# Reading the interface between a minibinder and a cytidyltransferase-like protein

The binder covered a broad surface of its target, a cytidyltransferase-like domain-containing protein from the Terrabacteria group. That surface took in a long proline-rich loop, several helices, a short strand and the region near the C-terminus. Against it lay the two helices of a 74-residue minibinder.

Target sequence: MIHGRFQPFHNGHLEYLRGAAERSDEVWIGITNPDPEHIKPEASDPLRHLPESNPFSYAERLLMVKAAAAEVGLEPGAVHVIPFPVNEPELWPAYVPEGVTQYLRLFSAWGGTKLDRLREAGYEVVILDEGAEKEISGADVRAALRDGGDWESLVPPGVARVVRELYDSLNVKPL

Starting binder: MSREELEELRDRRIQEQFEMSREYKRFKAEVKKSDPGSEDGKKLREDFVEFWERKDKEEKKFLKFLPKIEKLLQ

All structures and effects described here came from computation, and none was measured by experiment. Each mutant was made from the running best and compared with it.

## The target's helices and strand

The first mutant changed phenylalanine 18 to leucine and glutamate 70 to tyrosine in the binder, and was expected to raise affinity for the target. Glu70 had only grazed the target, whereas Tyr70 lay against its Ile82, Pro83 and Tyr95, a largely nonpolar patch that plausibly suited a ring better than a carboxylate. Leu18 kept target Glu60 and Leu63, added Ala59 and gave up Val162, Glu165 and Leu166. The binder's Gln74 also gained a hydrogen bond to the backbone of target Ala94. Neither change could be credited alone, and both were carried forward.

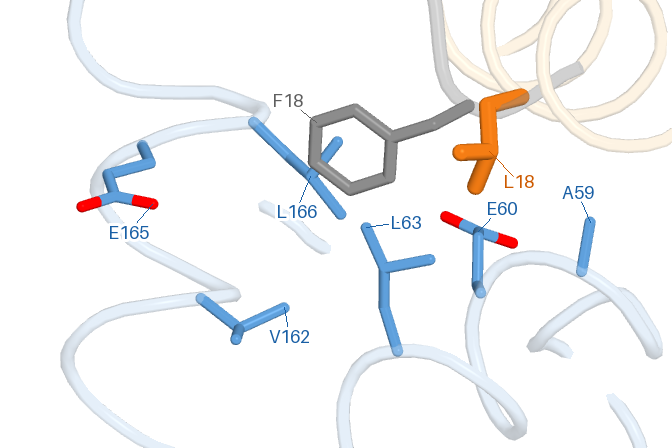
Phenylalanine 18 to leucine, with the old side chain in gray, the new one in orange, and target Ala59, Glu60, Leu63, Val162, Glu165 and Leu166 in blue. The close-ups each come from a single predicted structure, whose polar contacts are dashed; the description keeps to bonds found in a majority of the models.

## The long loop and the C-terminal tail

With lysine 28 to arginine, predicted affinity improved over the running best. On the binder's first helix, Lys28 had touched only target Leu47. Arg28 also reached Leu50 and Leu175 and hydrogen bonded to the backbone of Lys173. Its longer side chain and flat guanidinium group apparently let it span the target's loop and tail. Arg28 joined the running best.

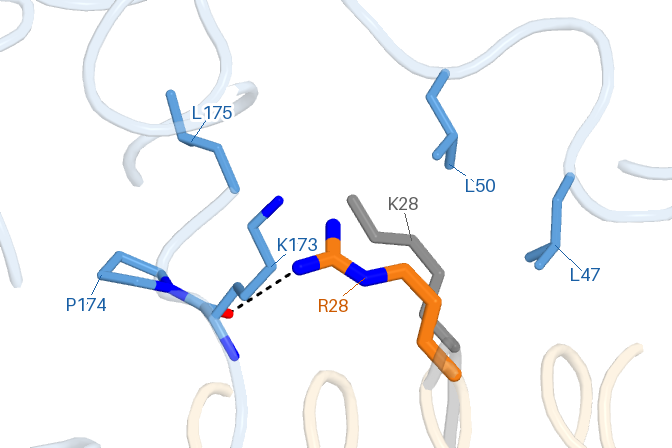
Lysine 28 to arginine, beside target Leu47, Leu50, Lys173, Pro174 and Leu175.

Had the binder taken on arginine 28 to glutamate and arginine 45 to lysine, the predicted result would have been a loss of binding. Glu28 fell back to target Leu47 alone, while Lys45, on the second helix, kept target Pro46 and added Ala43. The lost reach to the tail seemed the likelier cause, though the two changes were not separated.

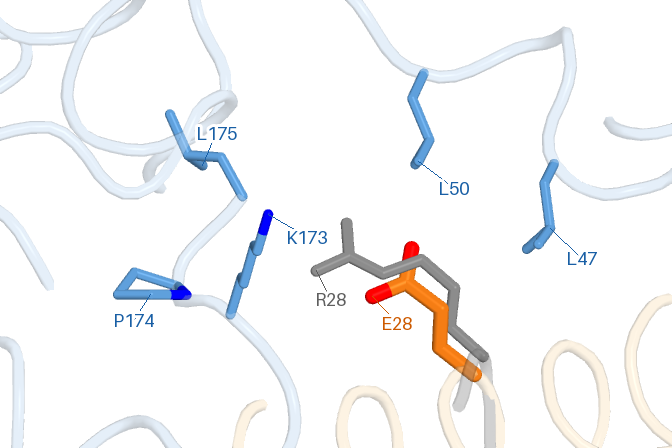
Arginine 28 to glutamate, with target Leu47, Leu50 and Lys173 through Leu175.

Changing serine 21 to aspartate and tryptophan 52 to tyrosine was expected to leave affinity about intact. Asp21 preserved the hydrogen bond to target Ser57, though it put a negative charge near Glu60. The smaller ring of Tyr52 held on to target His38 and Pro41 but let go of Ile39 and Lys40. Either both changes were tolerated or their effects offset each other, and neither was kept.

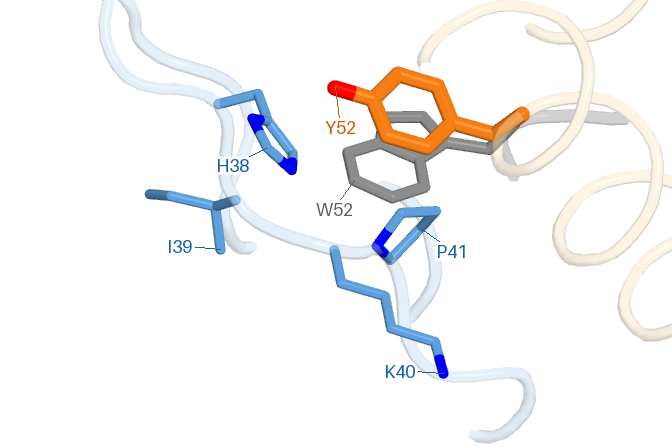
Tryptophan 52 to tyrosine, next to target His38, Ile39, Lys40 and Pro41.

For serine 21 to glutamate with lysine 25 to aspartate, computed affinity fell far below the running best. Lys25 had formed a salt bridge with target Glu60 and hydrogen bonds to Tyr167 and the Pro174 backbone. Asp25 hardly reached the target, and Glu21 lost the bond to target Ser57 while sitting close to Glu60. The pair thus removed that acid's positive partner and set another acid beside it, a plausible reason for so large a drop.

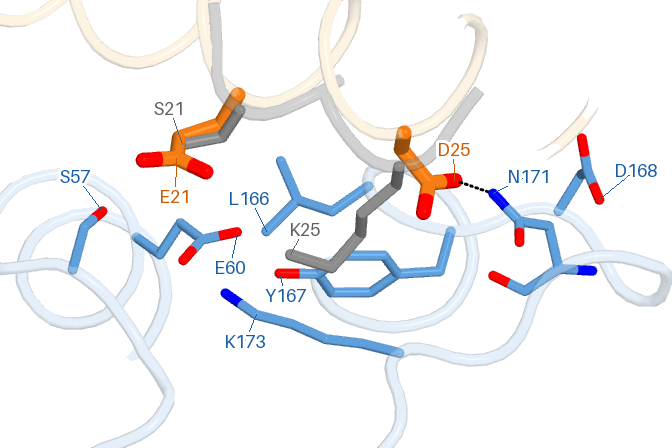
Lysine 25 to aspartate and serine 21 to glutamate, among target residues including Ser57, Glu60, Leu166 and Tyr167.

Taking on lysine 25 to histidine alone would have weakened binding, according to the prediction. His25 still hydrogen bonded to target Glu60 and Tyr167, but the salt bridge and the contacts with Pro174 were gone. Histidine is shorter and mostly uncharged at neutral pH, which suggested that the site wanted lysine's charge and reach as well as a hydrogen bond donor.

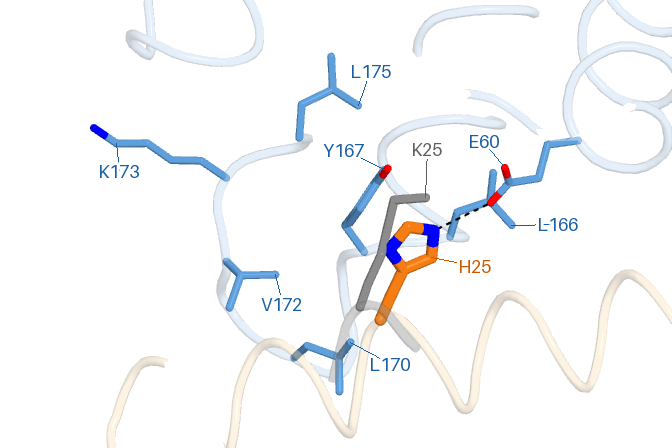
Lysine 25 to histidine, with target residues including Glu60, Leu166, Tyr167 and Leu170.

Leucine 18 to lysine together with phenylalanine 48 to serine was expected to lower affinity sharply. This mutant could not be placed reliably on the target, so its new contacts were unknown. Leu18 had rested on target Ala59, Glu60 and Leu63, and Phe48 on Pro46 and Leu47. Putting polar groups into two separate hydrophobic contacts may have left too little to seat the binder.

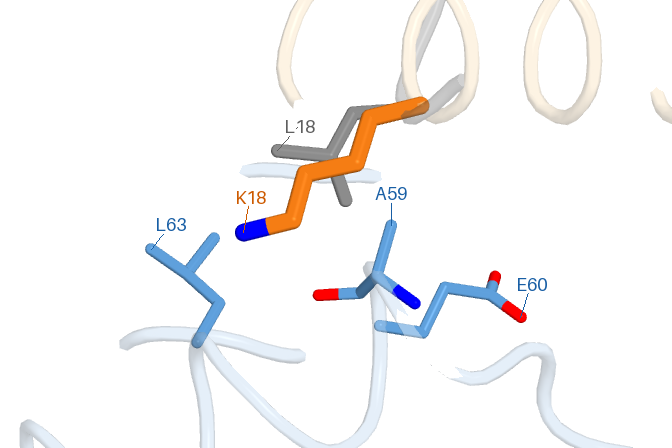
Leucine 18 to lysine, with the mutant laid onto the earlier design's pose near target Ala59, Glu60 and Leu63.

With arginine 28 to valine, modelled affinity diminished versus the running best. Val28 touched target Leu47 but missed Leu50, Leu175 and the Lys173 backbone. This single change isolated the position, and it suggested that a small hydrophobic group could not replace arginine's reach, even among leucines.

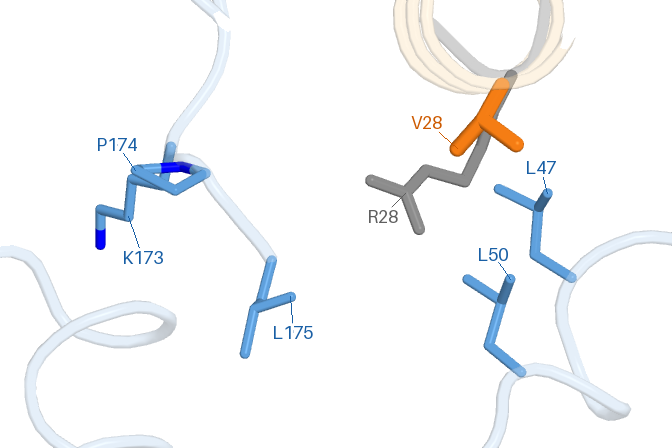
Arginine 28 to valine, alongside target Leu47, Leu50, Lys173, Pro174 and Leu175.

## From the strand patch to the loop's edge

Had the binder adopted leucine 63 to glycine and tyrosine 70 to valine, the predicted loss of binding would have been large. The binder's Leu63 had covered target Pro34 and Asp35, whereas glycine, which also tends to destabilize helices, only brushed Asp35. Val70 retained target Ile82 but lost Pro83, Tyr95 and a hydrogen bond to the Val81 backbone. The binder's Gln74 lost its bonds to the target backbone too, so this whole end of the second helix appeared to loosen.

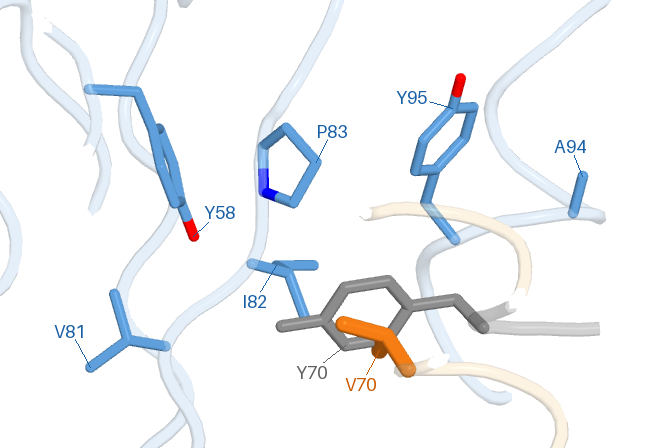
Tyrosine 70 to valine, with target Tyr58, Val81, Ile82, Pro83, Ala94 and Tyr95.

Aspartate 56 to leucine plus tyrosine 70 to glutamate was expected to lower affinity. Leu56 gained a contact with target Pro36, but the restored Glu70 merely skimmed Val81 and no longer lay against Ile82, Pro83 or Tyr95. The result again fitted a preference for a ring at binder position 70, although here too a second change came along.

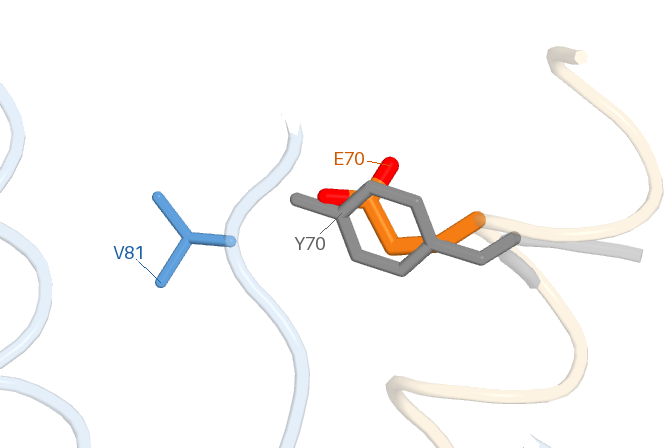
Tyrosine 70 to glutamate near target Val81, with the old binder laid onto the new pose.

For arginine 28 to isoleucine with glutamate 53 to glutamine, predicted affinity dropped below the running best. Ile28, like valine, reached only target Leu47. Gln53 stayed against target Lys40 but, being neutral, could not form the salt bridge that Glu53 had made. The bridge from binder Lys25 to target Glu60 also disappeared, so several losses could have contributed.

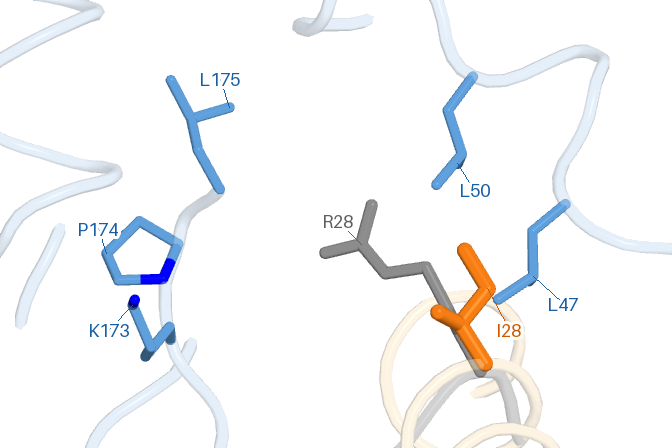
Arginine 28 to isoleucine, shown with target Leu47, Leu50 and Lys173 through Leu175.

Taking on proline 67 to valine and glutamine 74 to valine would have cost the binder a great deal of predicted binding. Val67 rested on target Tyr95 just as the proline had. Gln74, the binder's terminal residue, had hydrogen bonded to the backbone of target Pro93 and Ala94, but Val74, with no polar side chain, found no lasting contact. Losing that anchor was one possible cause. Replacing a proline could also have altered the bend of the second helix, and the two effects could not be told apart.

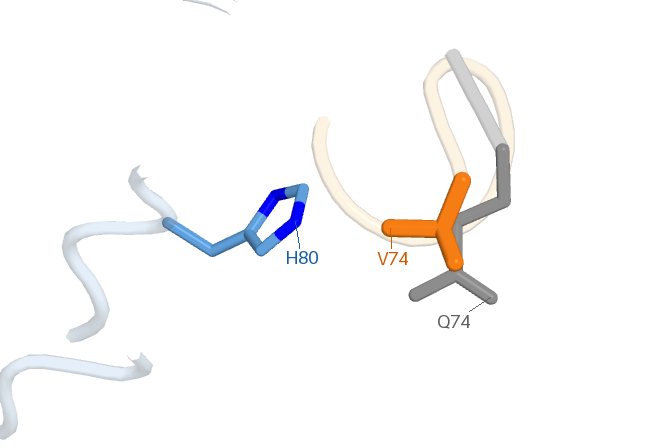
Glutamine 74 to valine, with target His80 drawn and the old binder laid onto the new pose.

Valine 31 to isoleucine in the binder was expected to lower affinity for the target. Ile31 kept target Leu47 and added Pro46, so the local contacts did not explain the result. Elsewhere on the same helix, binder Arg22 lost its hold on target Leu166 and Tyr167, perhaps because the extra bulk shifted the fit.

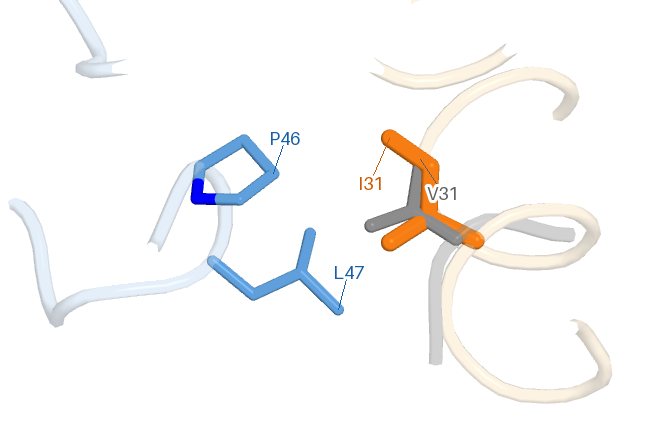
Valine 31 to isoleucine, beside target Pro46 and Leu47.

## Around the target's Asp35, Lys40 and Glu60

With arginine 22 to valine and glutamate 59 to lysine, computed affinity improved over the running best. Val22 still lay against target Leu166 and Tyr167, although it gave up arginine's backbone hydrogen bond and its contact with Leu170. On the second helix, Glu59 had made little contact, whereas Lys59 formed a salt bridge with target Asp35. Matching that acid with a positive charge was an appealing explanation, but valine may have contributed too. There were also shifts nearby: binder Lys25 traded its hydrogen bond to target Tyr167 for one to the Pro55 backbone, and binder Arg28 lost its bond to target Lys173. Both changes were carried forward.

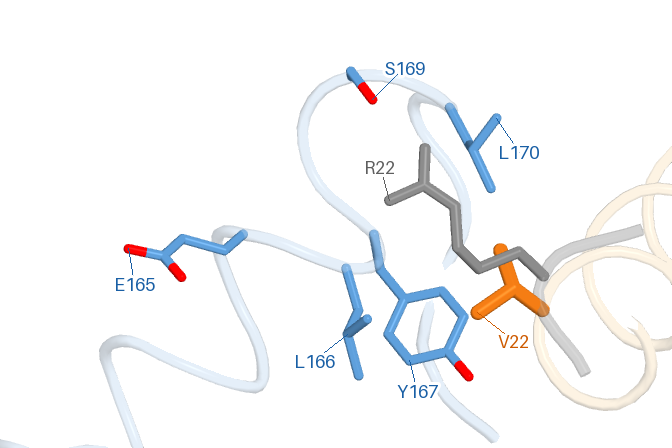
Arginine 22 to valine, with target Glu165, Leu166, Tyr167, Ser169 and Leu170.

Had the binder taken on lysine 25 to glutamate and lysine 71 to arginine, the modelled result would have been a large loss of binding. Glu25 touched only target Leu170, forfeiting the salt bridge to Glu60 and the hydrogen bonds to the backbone of Pro55 and Pro174. Arg71 exchanged a contact with target Ala94 for a hydrogen bond to the Pro93 backbone. The charge reversal looked the likelier cause, since a carboxylate is a poor partner for both an acid and backbone carbonyls.

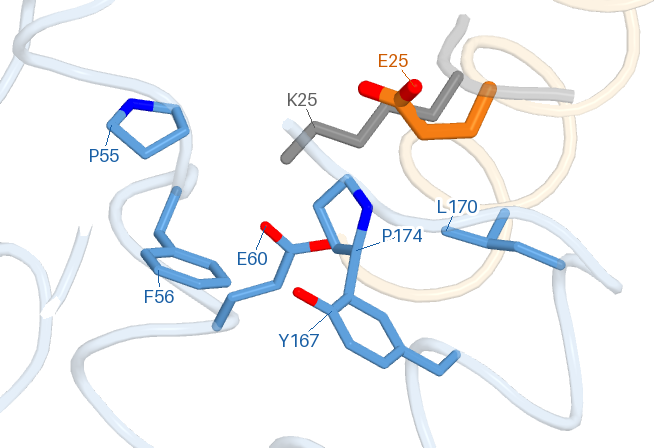
Lysine 25 to glutamate, among target Pro55, Phe56, Glu60, Tyr167, Leu170 and Pro174.

Lysine 59 to glutamate together with leucine 66 to phenylalanine was expected to lower affinity steeply. Glu59 replaced the salt bridge to target Asp35 with a pair of nearby negative charges. Leu66 had sat on target Pro83 and Tyr95, while the bulkier Phe66 met Tyr58 and Leu62 instead. The outcome was consistent with a useful bridge at binder position 59, though leaving the Pro83 and Tyr95 patch could have mattered as much.

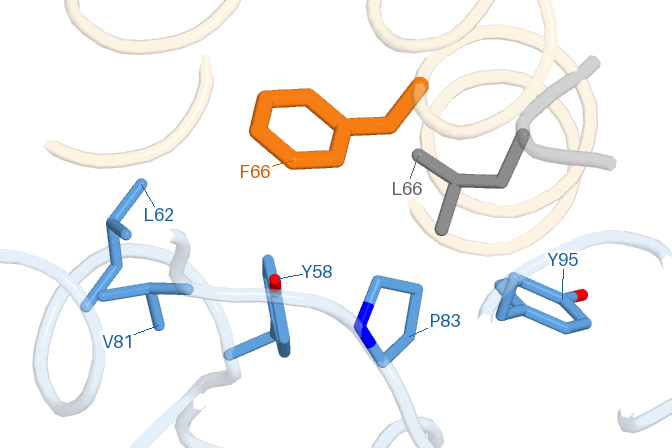
Leucine 66 to phenylalanine, with target Tyr58, Leu62, Val81, Pro83 and Tyr95.

For glutamate 53 to aspartate, predicted affinity stayed at about the level of the running best. The shorter Asp53 no longer packed against target Lys40 but still formed the salt bridge with it. Side-chain length seemed to matter little here as long as the charge pair survived, and the running best kept its glutamate.

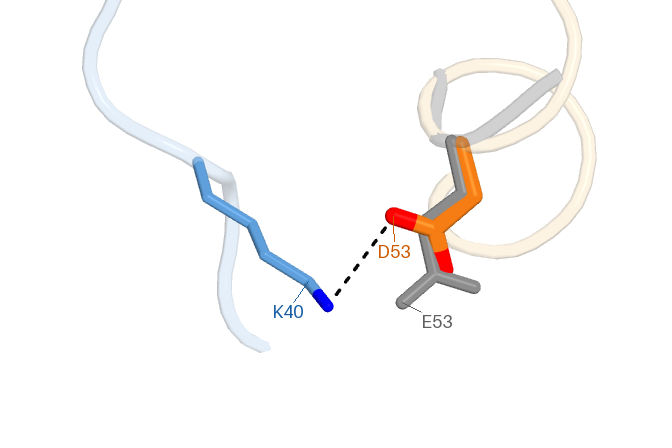
Glutamate 53 to aspartate, next to target Lys40.

Taking on lysine 25 to histidine, this time alongside Val22 and Lys59, would have brought a large loss of predicted binding. His25 again hydrogen bonded to target Glu60 and Tyr167, but it lacked the salt bridge and lysine's bonds to the backbone of Pro55 and Pro174. Binder Val22, Arg28 and Phe48 also lost contact with target Tyr167, Leu175 and Leu47, respectively. The penalty was greater than in the earlier background, which suggested that this design leaned more heavily on Lys25.

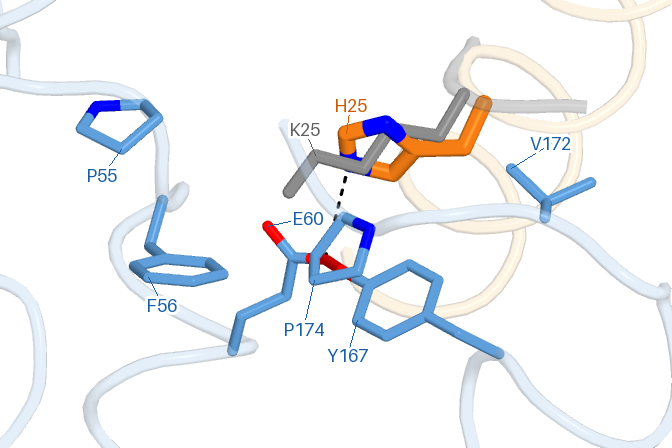
Lysine 25 to histidine, with target Pro55, Phe56, Glu60, Tyr167, Val172 and Pro174.

## The interface as a whole

The best design overall was the mutant that introduced Val22 and Lys59, which also carried Leu18, Arg28 and Tyr70. It was predicted to bind far better than the starting binder, and its interface was modelled with confidence.

Final binder: MSREELEELRDRRIQEQLEMSVEYKRFRAEVKKSDPGSEDGKKLREDFVEFWERKDKEKKKFLKFLPKIYKLLQ

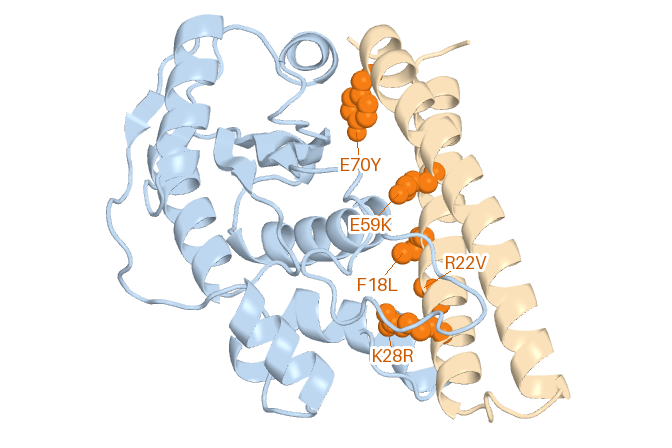
The whole final complex, with the target in pale blue, the binder in pale orange and the side chains that differ from the start as orange spheres.

On the binder's first helix, the predictions most clearly favored two long, positive side chains, each supported by single changes. Lysine at 25 paired with target Glu60 and bonded to nearby backbone, and arginine at 28 reached from target Leu47 to the C-terminal tail. Around them, the best design used modest hydrophobic groups, with leucine at 18 and valine at 22 against the target's helices and valine at 31 against its loop.

On the second helix, where most evidence came from paired changes, the predictions favored nonpolar cover for the target's long loop from Phe48, a ring at 52 and Leu63. They also favored complementary charges, with either acid at 53 facing target Lys40 and lysine at 59 facing target Asp35. At the far end, they favored Leu66, Pro67 and Tyr70 over the patch around target Pro83 and Tyr95, and Gln74 bonded to the adjacent backbone.

The computed results argued against histidine or an acid at binder position 25, shorter side chains at 28 and isoleucine at 31. With less certainty about the individual changes, they also argued against polar groups at 18 and 48, glutamate at 59, glycine at 63, phenylalanine at 66, and giving up the ring at 70 or the amide at 74.